# Editing a minibinder against bacterial hemerythrin

The binder covered a patch of hemerythrin made of a short loop, the helix that follows it, and part of a neighbouring helix. Hydrophobic side chains lay exposed along the loop and the adjoining helix, with charged ones nearby.

Target sequence: MAYIDWNESYSVGVKTMDDQHKKLIGMINQLHDAMKEGKGSSEIGSVLSGLSDYTKYHFTAEEKLLKENNYPMLLIQENRHKEFITKLDEFQKDVSSKNLAISLKVRDFLRDWLINHISGEDKKYMKYLNDKGIN

Starting binder, 89 residues: DEEALRAFREELKGPSFEDRVEGASLYLARLRREGFISAGEYREVKAYVKSPDVSAALLFVQQQPTERAKERMFRRVLREVRRERRRRQ

Predicted complex (target, then binder):
């Protein structure tokens, strides 16, 4: 049983976005597993760095898709994405300082933010994109 | 134009009213930050962004295909805001 299991209710009705969301979930699970296995701060920082890089790639791809299709709420998406990236950058600095207590709070924040974002903001674009034939 | 705006309002039925106001507010702030509108124009329109008509119209400005069309449509929004302000006086 993974820390986060994919749930079909997380689908946003667009295969490429669902696949990327599944990959993000997998990377959070990797972070959790590293902590559960007692990995050092260097290994946890490496997993977090990879997660950060993929998050930025995913947000760029998602924003591009929404922009190309004139999604009216794009700026809300961009704003939420910028806020999260800022928080991720802060977390990477904290892990580099070897504060392990922060690492558990980071994992929980990432889980909660991602699932709420997918189920909330991302879900809102499903009907709009599907009505334009994008699925 | 009026038909296009009405059709656009129908597409917006999914997002909440709060989403529409937030989206419109963010767009208006971007217009100000990027120098497309003056501080005065920003304040005039911002005061009415919670109006369903104003928020929808701002989102419609965002949807226009060219910067020239966006400017023309924004000027319409500004005129409507100024007319509404006079009505409330």
């Amino acid at each position: 049983m993974a820390y986060i299991d994919w749930n079909e209710s997380y689908s946003v009705g667009v295969k490429t976005m669902d696949d990327q969301h599944k990959k993000l979930i997998g990377m959070i699970n990797q972070l959790h597993d590293a902590m559960k296995e007692g990995k050092g701060s260097s290994e946890i920082g490496s997993v977090l760095s990879g997660l950060s890089d993929y998050t930025k790639y995913h947000f760029t791809a998602e924003e591009k898709l929404l922009k190309e299709n004139n999604y009216p709420m794009l700026l809300i998406q961009e704003n939420r994405h910028k806020e999260f990236i800022t928080k991720l950058d802060e977390f990477q600095k904290d892990v580099s300082s070897k504060n392990l207590a922060i690492s558990l709070k980071v994992r929980d924040f990432l889980r909660d933010w991602l699932i709420n974002h997918i189920s909330g903001e991302d879900k809102k674009y499903m009907k709009y994109l599907n009505d334009k034939g994008i699925n | 134009d009026e038909e296009a705006l009405r059709a656009f309002r129908e597409e917006l039925k999914g997002p909440s009213f709060e989403d529409r106001v937030e989206g419109a507010s963010l767009y208006l702030a971007r217009l100000r930050r990027e120098g497309f509108i003056s501080a005065g124009e920003y304040r005039e329109v911002k005061a009415y962004v919670k109006s369903p008509d104003v928020s929808a119209a701002l989102l419609f400005v965002q949807q226009q295909p060219t910067e020239r069309a966006k400017e023309r449509m924004f000027r319409r929004v500004l005129r409507e805001v100024r007319r509404e302000r006079r009505r409330r006086q």

All structures and binding outcomes here were computed, and none was measured.

In the starting model, binder Phe8 and Leu12 rested on target Pro72, while binder Pro15 and Leu59 met target Met73. The binder's second helix laid Leu26 and Tyr27 against target Leu75, with Leu26 also reaching Ile76. From that helix, Asp19 and Glu22 formed salt bridges with target Lys124 and Arg80, respectively. Binder Gln62 and Gln63 hydrogen-bonded to the target backbone at Pro72 and Asn70. Each variant was built on the working design, the best one up to that point, and compared with it.

## 1. Leu26 to Tyr

With Leu26 to Tyr included, the binder was predicted to underperform the working design. The leucine, in the second helix, had nestled against target Leu75 and Ile76, whereas the variant could not be placed on the target with confidence. Tyrosine is longer, flatter and tipped with a hydroxyl, so it may have fitted this aliphatic surface poorly.

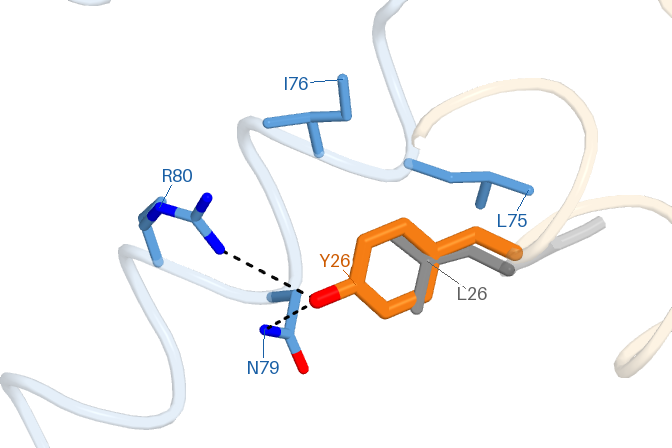
Binder Leu26 to Tyr near target Leu75, Ile76, Asn79 and Arg80, with the old side chain gray, the new one orange and target residues blue. These views use one predicted model apiece and draw its polar contacts as dashes; the text follows the consensus of the predictions, so the two can differ.

## 2. Asp19 to Asn

Bearing the Asp19 to Asn edit, the binder was expected to hold the target with about the same strength. The aspartate had paired with target Lys124 but also sat near the like-charged Glu121. Neutral asparagine gave up the lysine and hydrogen-bonded to Glu121 instead.

Nearby, binder Ser16 gained hydrogen bonds to target Tyr71 and the Lys124 backbone, binder Phe17 settled on target Pro72, and binder Pro15 left target Met73. Gains and losses apparently cancelled, and the edit was not kept.

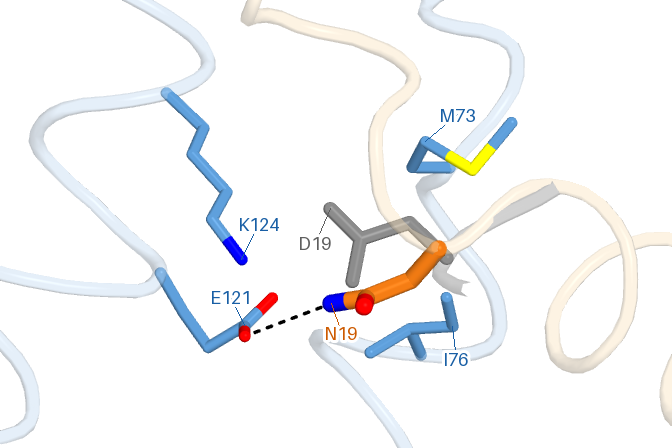
Binder Asp19 to Asn, with target Met73, Ile76, Glu121 and Lys124.

## 3. Gln64 to Met

After Gln64 to Met, the computed affinity was lower. This binder residue lay in the loop just beyond the fourth helix and had no lasting contact with the target, yet the variant had no reliable binding mode. The contacts did not explain the loss.

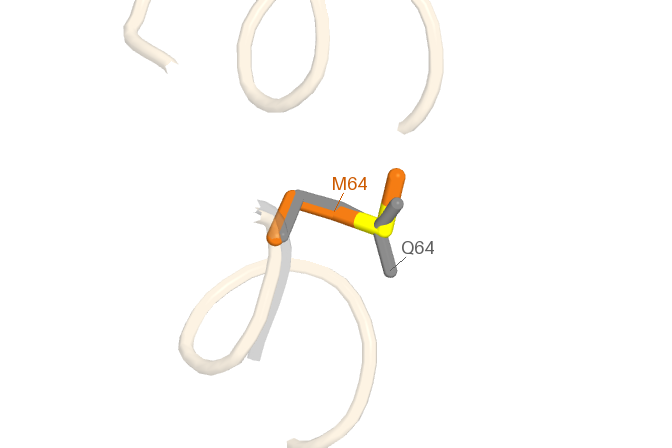
Binder Gln64 to Met, overlaid on the earlier pose, with no target residue close enough to draw.

## 4. Asp19 to Gln

The Asp19 to Gln variant came out behind the working design in the prediction. Its placement was uncertain, so nothing could be seen to replace the salt bridge to target Lys124. Glutamine removes the charge as asparagine does, but is a methylene longer, and perhaps could not make the same compensating hydrogen bond to target Glu121.

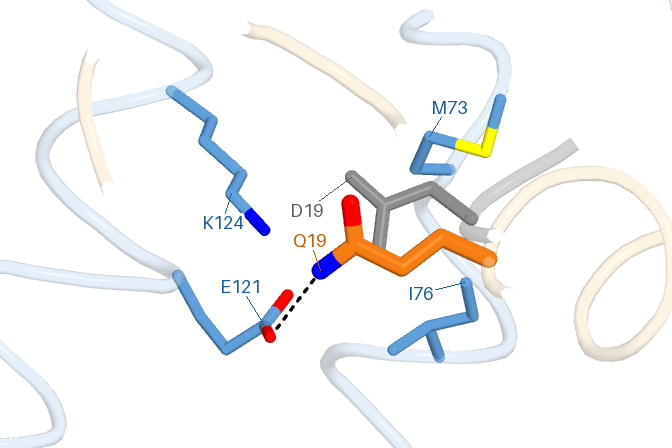
Binder Asp19 to Gln beside target Met73, Ile76, Glu121 and Lys124.

## 5. Leu26 to Gly

Carrying Leu26 to Gly, the binder was predicted to fall short of the working design. No convincing complex emerged. Glycine leaves no side chain to cover target Leu75 and Ile76, and its flexibility tends to destabilize helices, so either effect could have contributed.

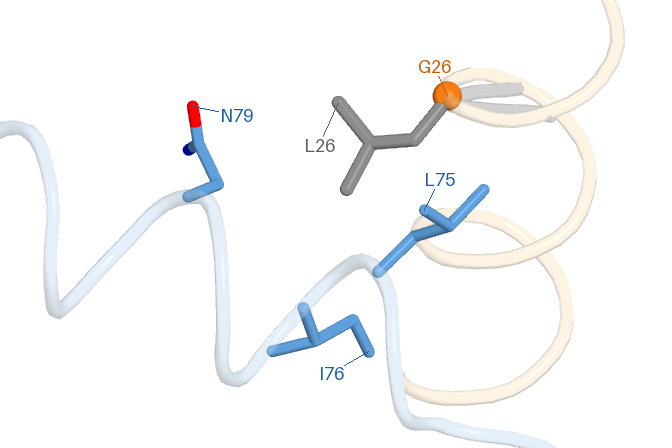
Binder Leu26 to Gly, superposed on the earlier pose, with target Leu75, Ile76 and Asn79.

## 6. Leu26 to Val

With the Leu26 to Val edit, the binder gripped the target less strongly in the model. It too lacked a dependable pose. Valine is hydrophobic, but is shorter than leucine and branches next to the backbone, which suits a helix less well. Taken with tyrosine and glycine, this suggested that target Leu75 and Ile76 called for leucine's particular reach and shape.

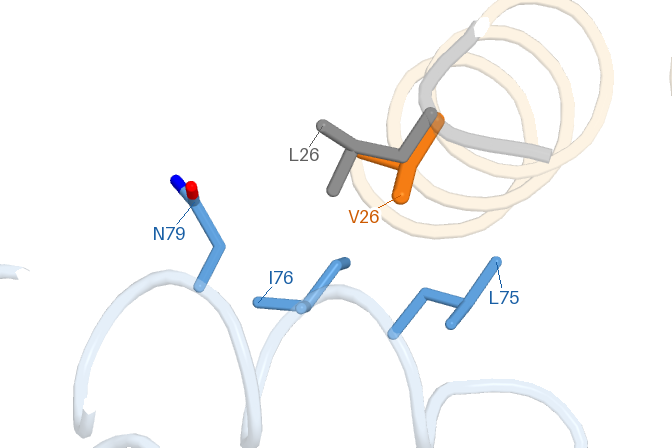
Binder Leu26 to Val, set on the earlier pose, near target Leu75, Ile76 and Asn79.

## 7. Ala56 to Ile

Following Ala56 to Ile, the predicted affinity was higher. Neither side chain at this position in the binder's fourth helix kept steady contact with the target, but binder Glu11 now lay against target Tyr128. The larger hydrophobic residue may have adjusted the binder's internal packing and, through it, the seating of the first helix. This variant became the working design.

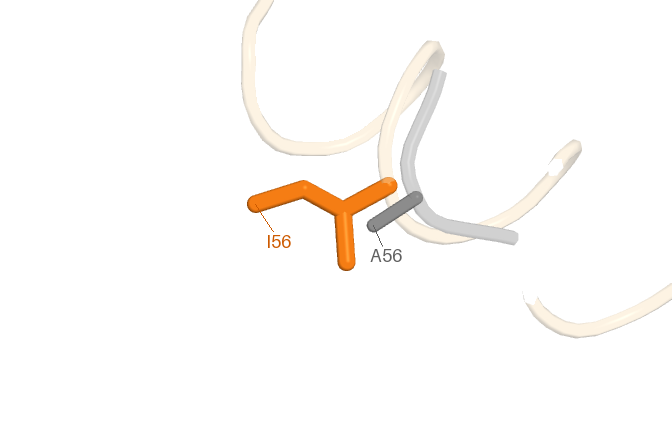
Binder Ala56 to Ile, with no target residue within drawing range.

## 8. Gln63 to Lys

Gln63 to Lys put the binder far behind the working design in the calculation. The glutamine had hydrogen-bonded to the backbone of target Asn70 and, in this design, leaned on target Pro72. With lysine, the binder found no well-defined position. A long, charged side chain was probably a poor substitute for a neutral amide so close to the target's main chain.

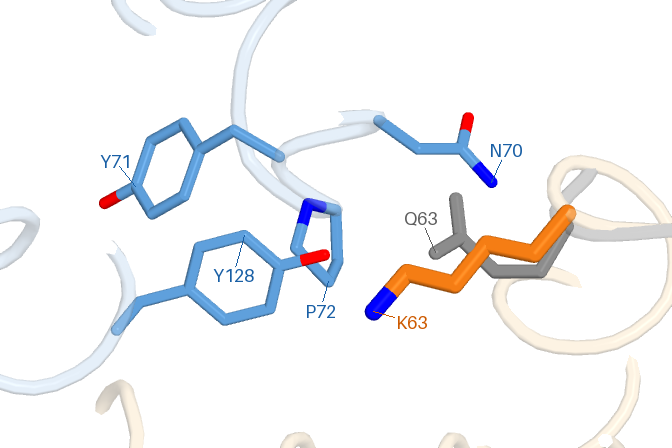
Binder Gln63 to Lys, laid over the earlier pose, with target Asn70, Tyr71, Pro72 and Tyr128.

## 9. Lys46 to Arg

With Lys46 to Arg in place, the binder was expected to track the working design closely. Neither residue engaged the target from this spot in the third helix, and the positive charge was preserved, so there was little reason for a change. Lysine stayed.

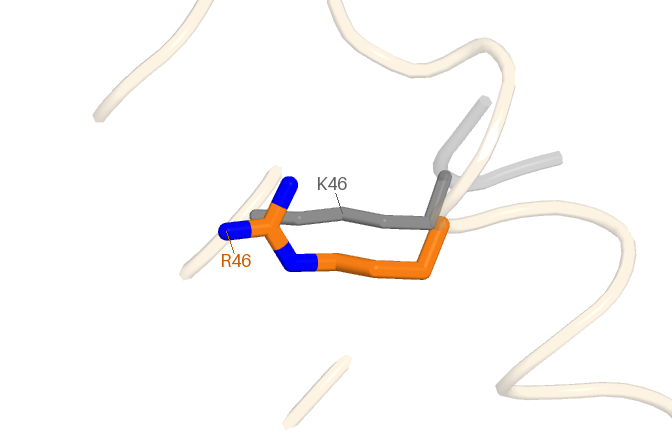
Binder Lys46 to Arg, with no target residue near enough to show.

## 10. Asp19 to Asn

Bearing Asp19 to Asn, now alongside Ile56, the binder was predicted to bind far less strongly. The aspartate had still paired with target Lys124 near Glu121, and this time the asparagine variant yielded no trustworthy complex.

The same edit had been about neutral in the starting design, where neighbouring residues made new contacts. Possibly that rearrangement was unavailable with Ile56 present. An edit tolerated in one sequence need not be tolerated in a close relative.

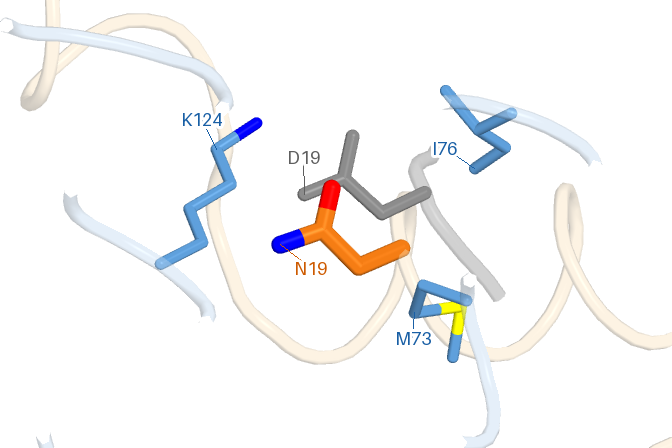
Binder Asp19 to Asn, overlaid on the earlier pose, with target Met73, Ile76 and Lys124.

## 11. Leu59 to Asp

After Leu59 to Asp, the modelled affinity was much lower. The leucine, in the fourth helix, had only grazed target Pro72 and Met73, yet the variant could not be docked with any certainty. A carboxylate beside those nonpolar residues would likely lose water without gaining a partner, and it may also have disturbed the binder's own packing.

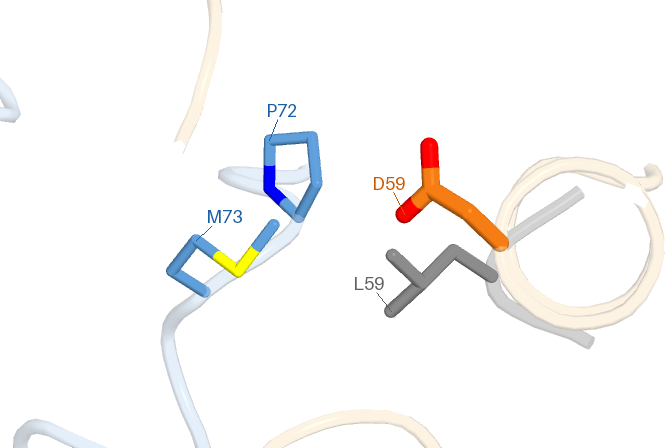
Binder Leu59 to Asp, superposed on the earlier pose, beside target Pro72 and Met73.

## 12. Phe17 to Arg

The Phe17 to Arg variant was computed to come out ahead of the working design. Neither the ring nor the arginine, early in the second helix, made a persistent contact with the target, so the contacts offered no explanation. The edit was carried forward with Ile56.

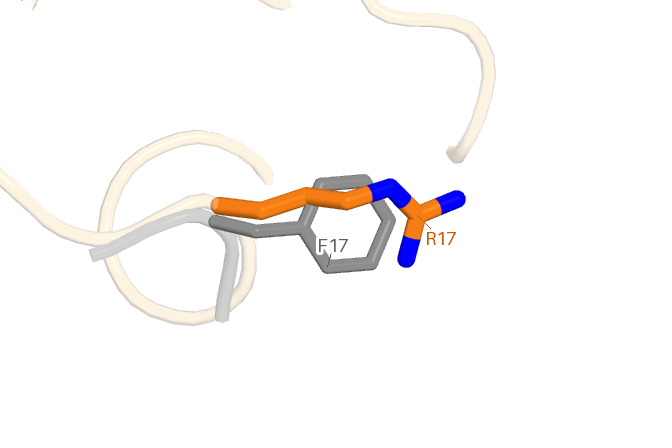
Binder Phe17 to Arg, with no target residue close enough to appear.

## 13. Pro15 to Phe

With Pro15 to Phe included, the binder was predicted to outbind the working design by a wide margin. In the loop between the first two helices, proline had reached only target Met73. Phenylalanine kept that contact and extended it to target Tyr71. Binder Arg20 also came to rest on Met73, while binder Gln63 lost its packing on target Pro72.

An aromatic ring suits both a tyrosine and a pliable methionine, so the gain plausibly came from burying more nonpolar surface. Removing proline may also have let the loop settle differently. Phe15 joined the working design.

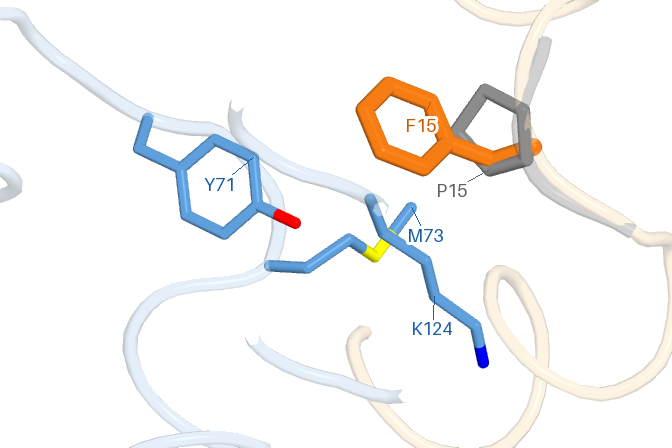
Binder Pro15 to Phe, with target Tyr71, Met73 and Lys124.

## 14. Gln63 to Tyr

Carrying the Gln63 to Tyr edit, the binder held the target far more weakly in the prediction. Tyrosine lay against target Asn70 but did not reproduce glutamine's hydrogen bond to that residue's backbone. Together with the lysine result, this suggested that a well-placed amide mattered here, and that bulk or charge could not stand in for it.

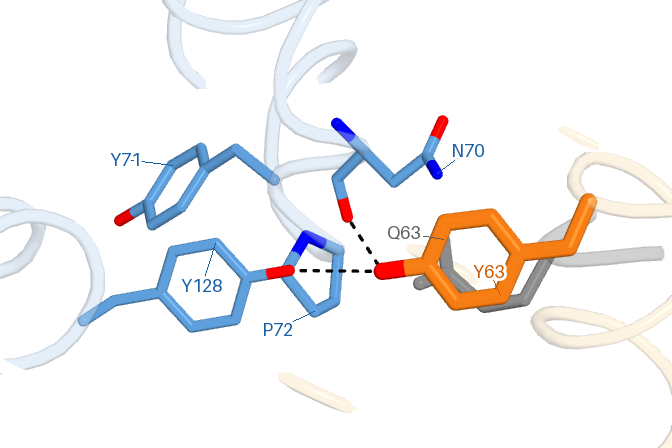
Binder Gln63 to Tyr near target Asn70, Tyr71, Pro72 and Tyr128.

## 15. Phe36 to Leu

After Phe36 to Leu, the expected affinity was essentially the same. This binder loop position had no stable contact with the target before or after, and one hydrophobic residue apparently served as well as the other. Phenylalanine was retained.

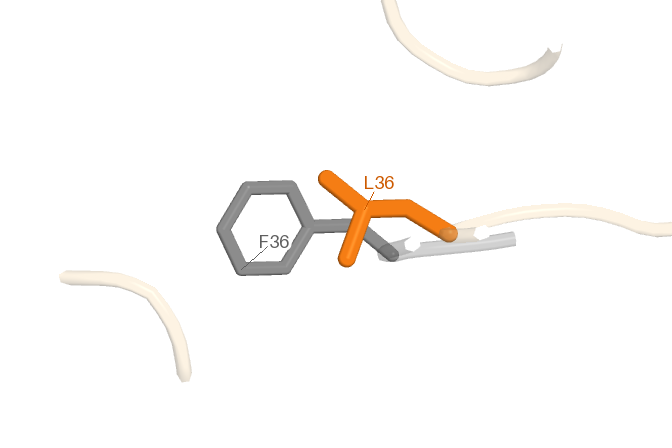
Binder Phe36 to Leu, with no target residue in range of the drawing.

## 16. Asp53 to Pro

Asp53 to Pro left the binder about level with the working design in the model. Neither residue made regular contact with the target, although binder Leu26 lost a contact it had acquired with target Asn79. Proline often disrupts helices, but is more easily accepted near their beginning, which may be why the fourth helix tolerated it. The edit was not adopted.

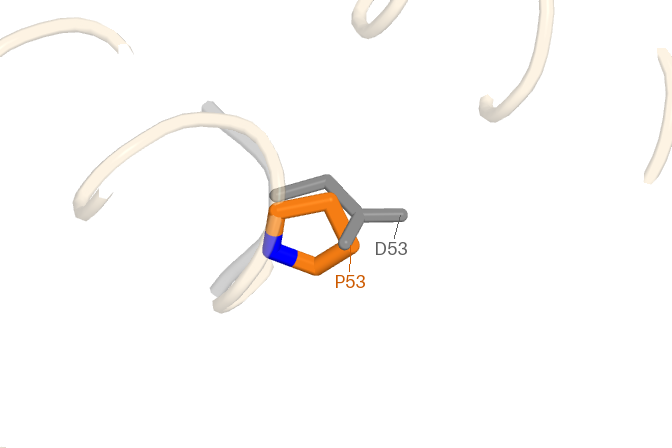
Binder Asp53 to Pro, with no target residue near enough to draw.

## 17. Glu41 to Gln

With Glu41 to Gln, the binder was predicted to stay close to the working design. The edit removed a negative charge from the third helix, where neither side chain had a steady partner on the target. That charge seemed to matter little, and glutamate remained.

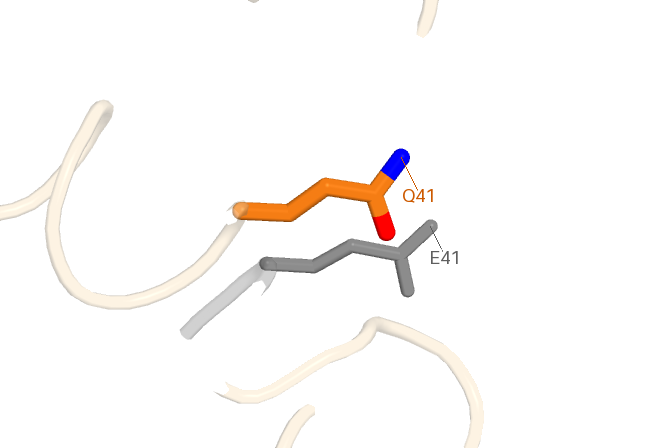
Binder Glu41 to Gln, with no target residue close enough to include.

## The final design and what the target asks for

The best design was variant 13, combining Ala56 to Ile, Phe17 to Arg and Pro15 to Phe. It was predicted to bind far better than the starting binder, with a confidently modelled interface.

Final sequence: DEEALRAFREELKGFSREDRVEGASLYLARLRREGFISAGEYREVKAYVKSPDVSIALLFVQQQPTERAKERMFRRVLREVRRERRRRQ

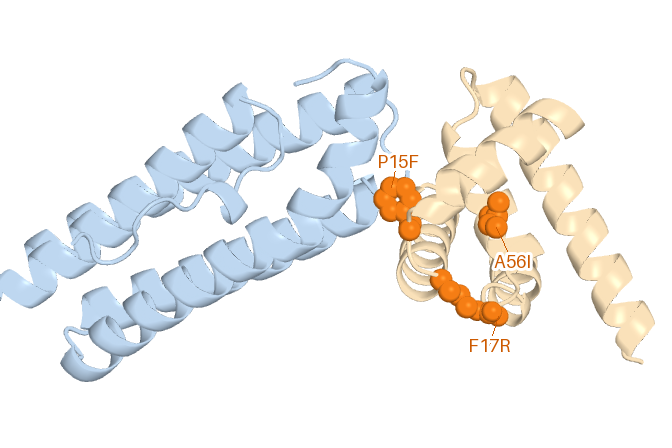
The whole final complex, with the target pale blue, the binder pale orange and the side chains that differ from the start as orange spheres.

The predictions favored nonpolar cover over the target's loop and adjoining helix. That meant an aromatic ring at binder position 15 against target Tyr71 and Met73, and leucine at 26 against target Leu75 and Ile76, where tyrosine, valine and glycine all fared worse. Binder Phe8 and Leu12 on target Pro72, and binder Tyr27 on target Leu75, completed this cover, though they were never varied.

Around it, the predictions favored glutamine at binder position 63 for the backbone of target Asn70, and aspartate at 19 for target Lys124, despite the nearby Glu121. The salt bridge from binder Glu22 to target Arg80 and the hydrogen bond from binder Gln62 to the target's Pro72 backbone also persisted, but went untested.

Away from direct contact, the models preferred binder Ile56 and Arg17 and were indifferent to the edits at 36, 41, 46 and 53. They argued against lysine or tyrosine at 63, methionine at 64, removing the charge at 19 once Ile56 was present, and placing an acid at 59 beside target Pro72 and Met73.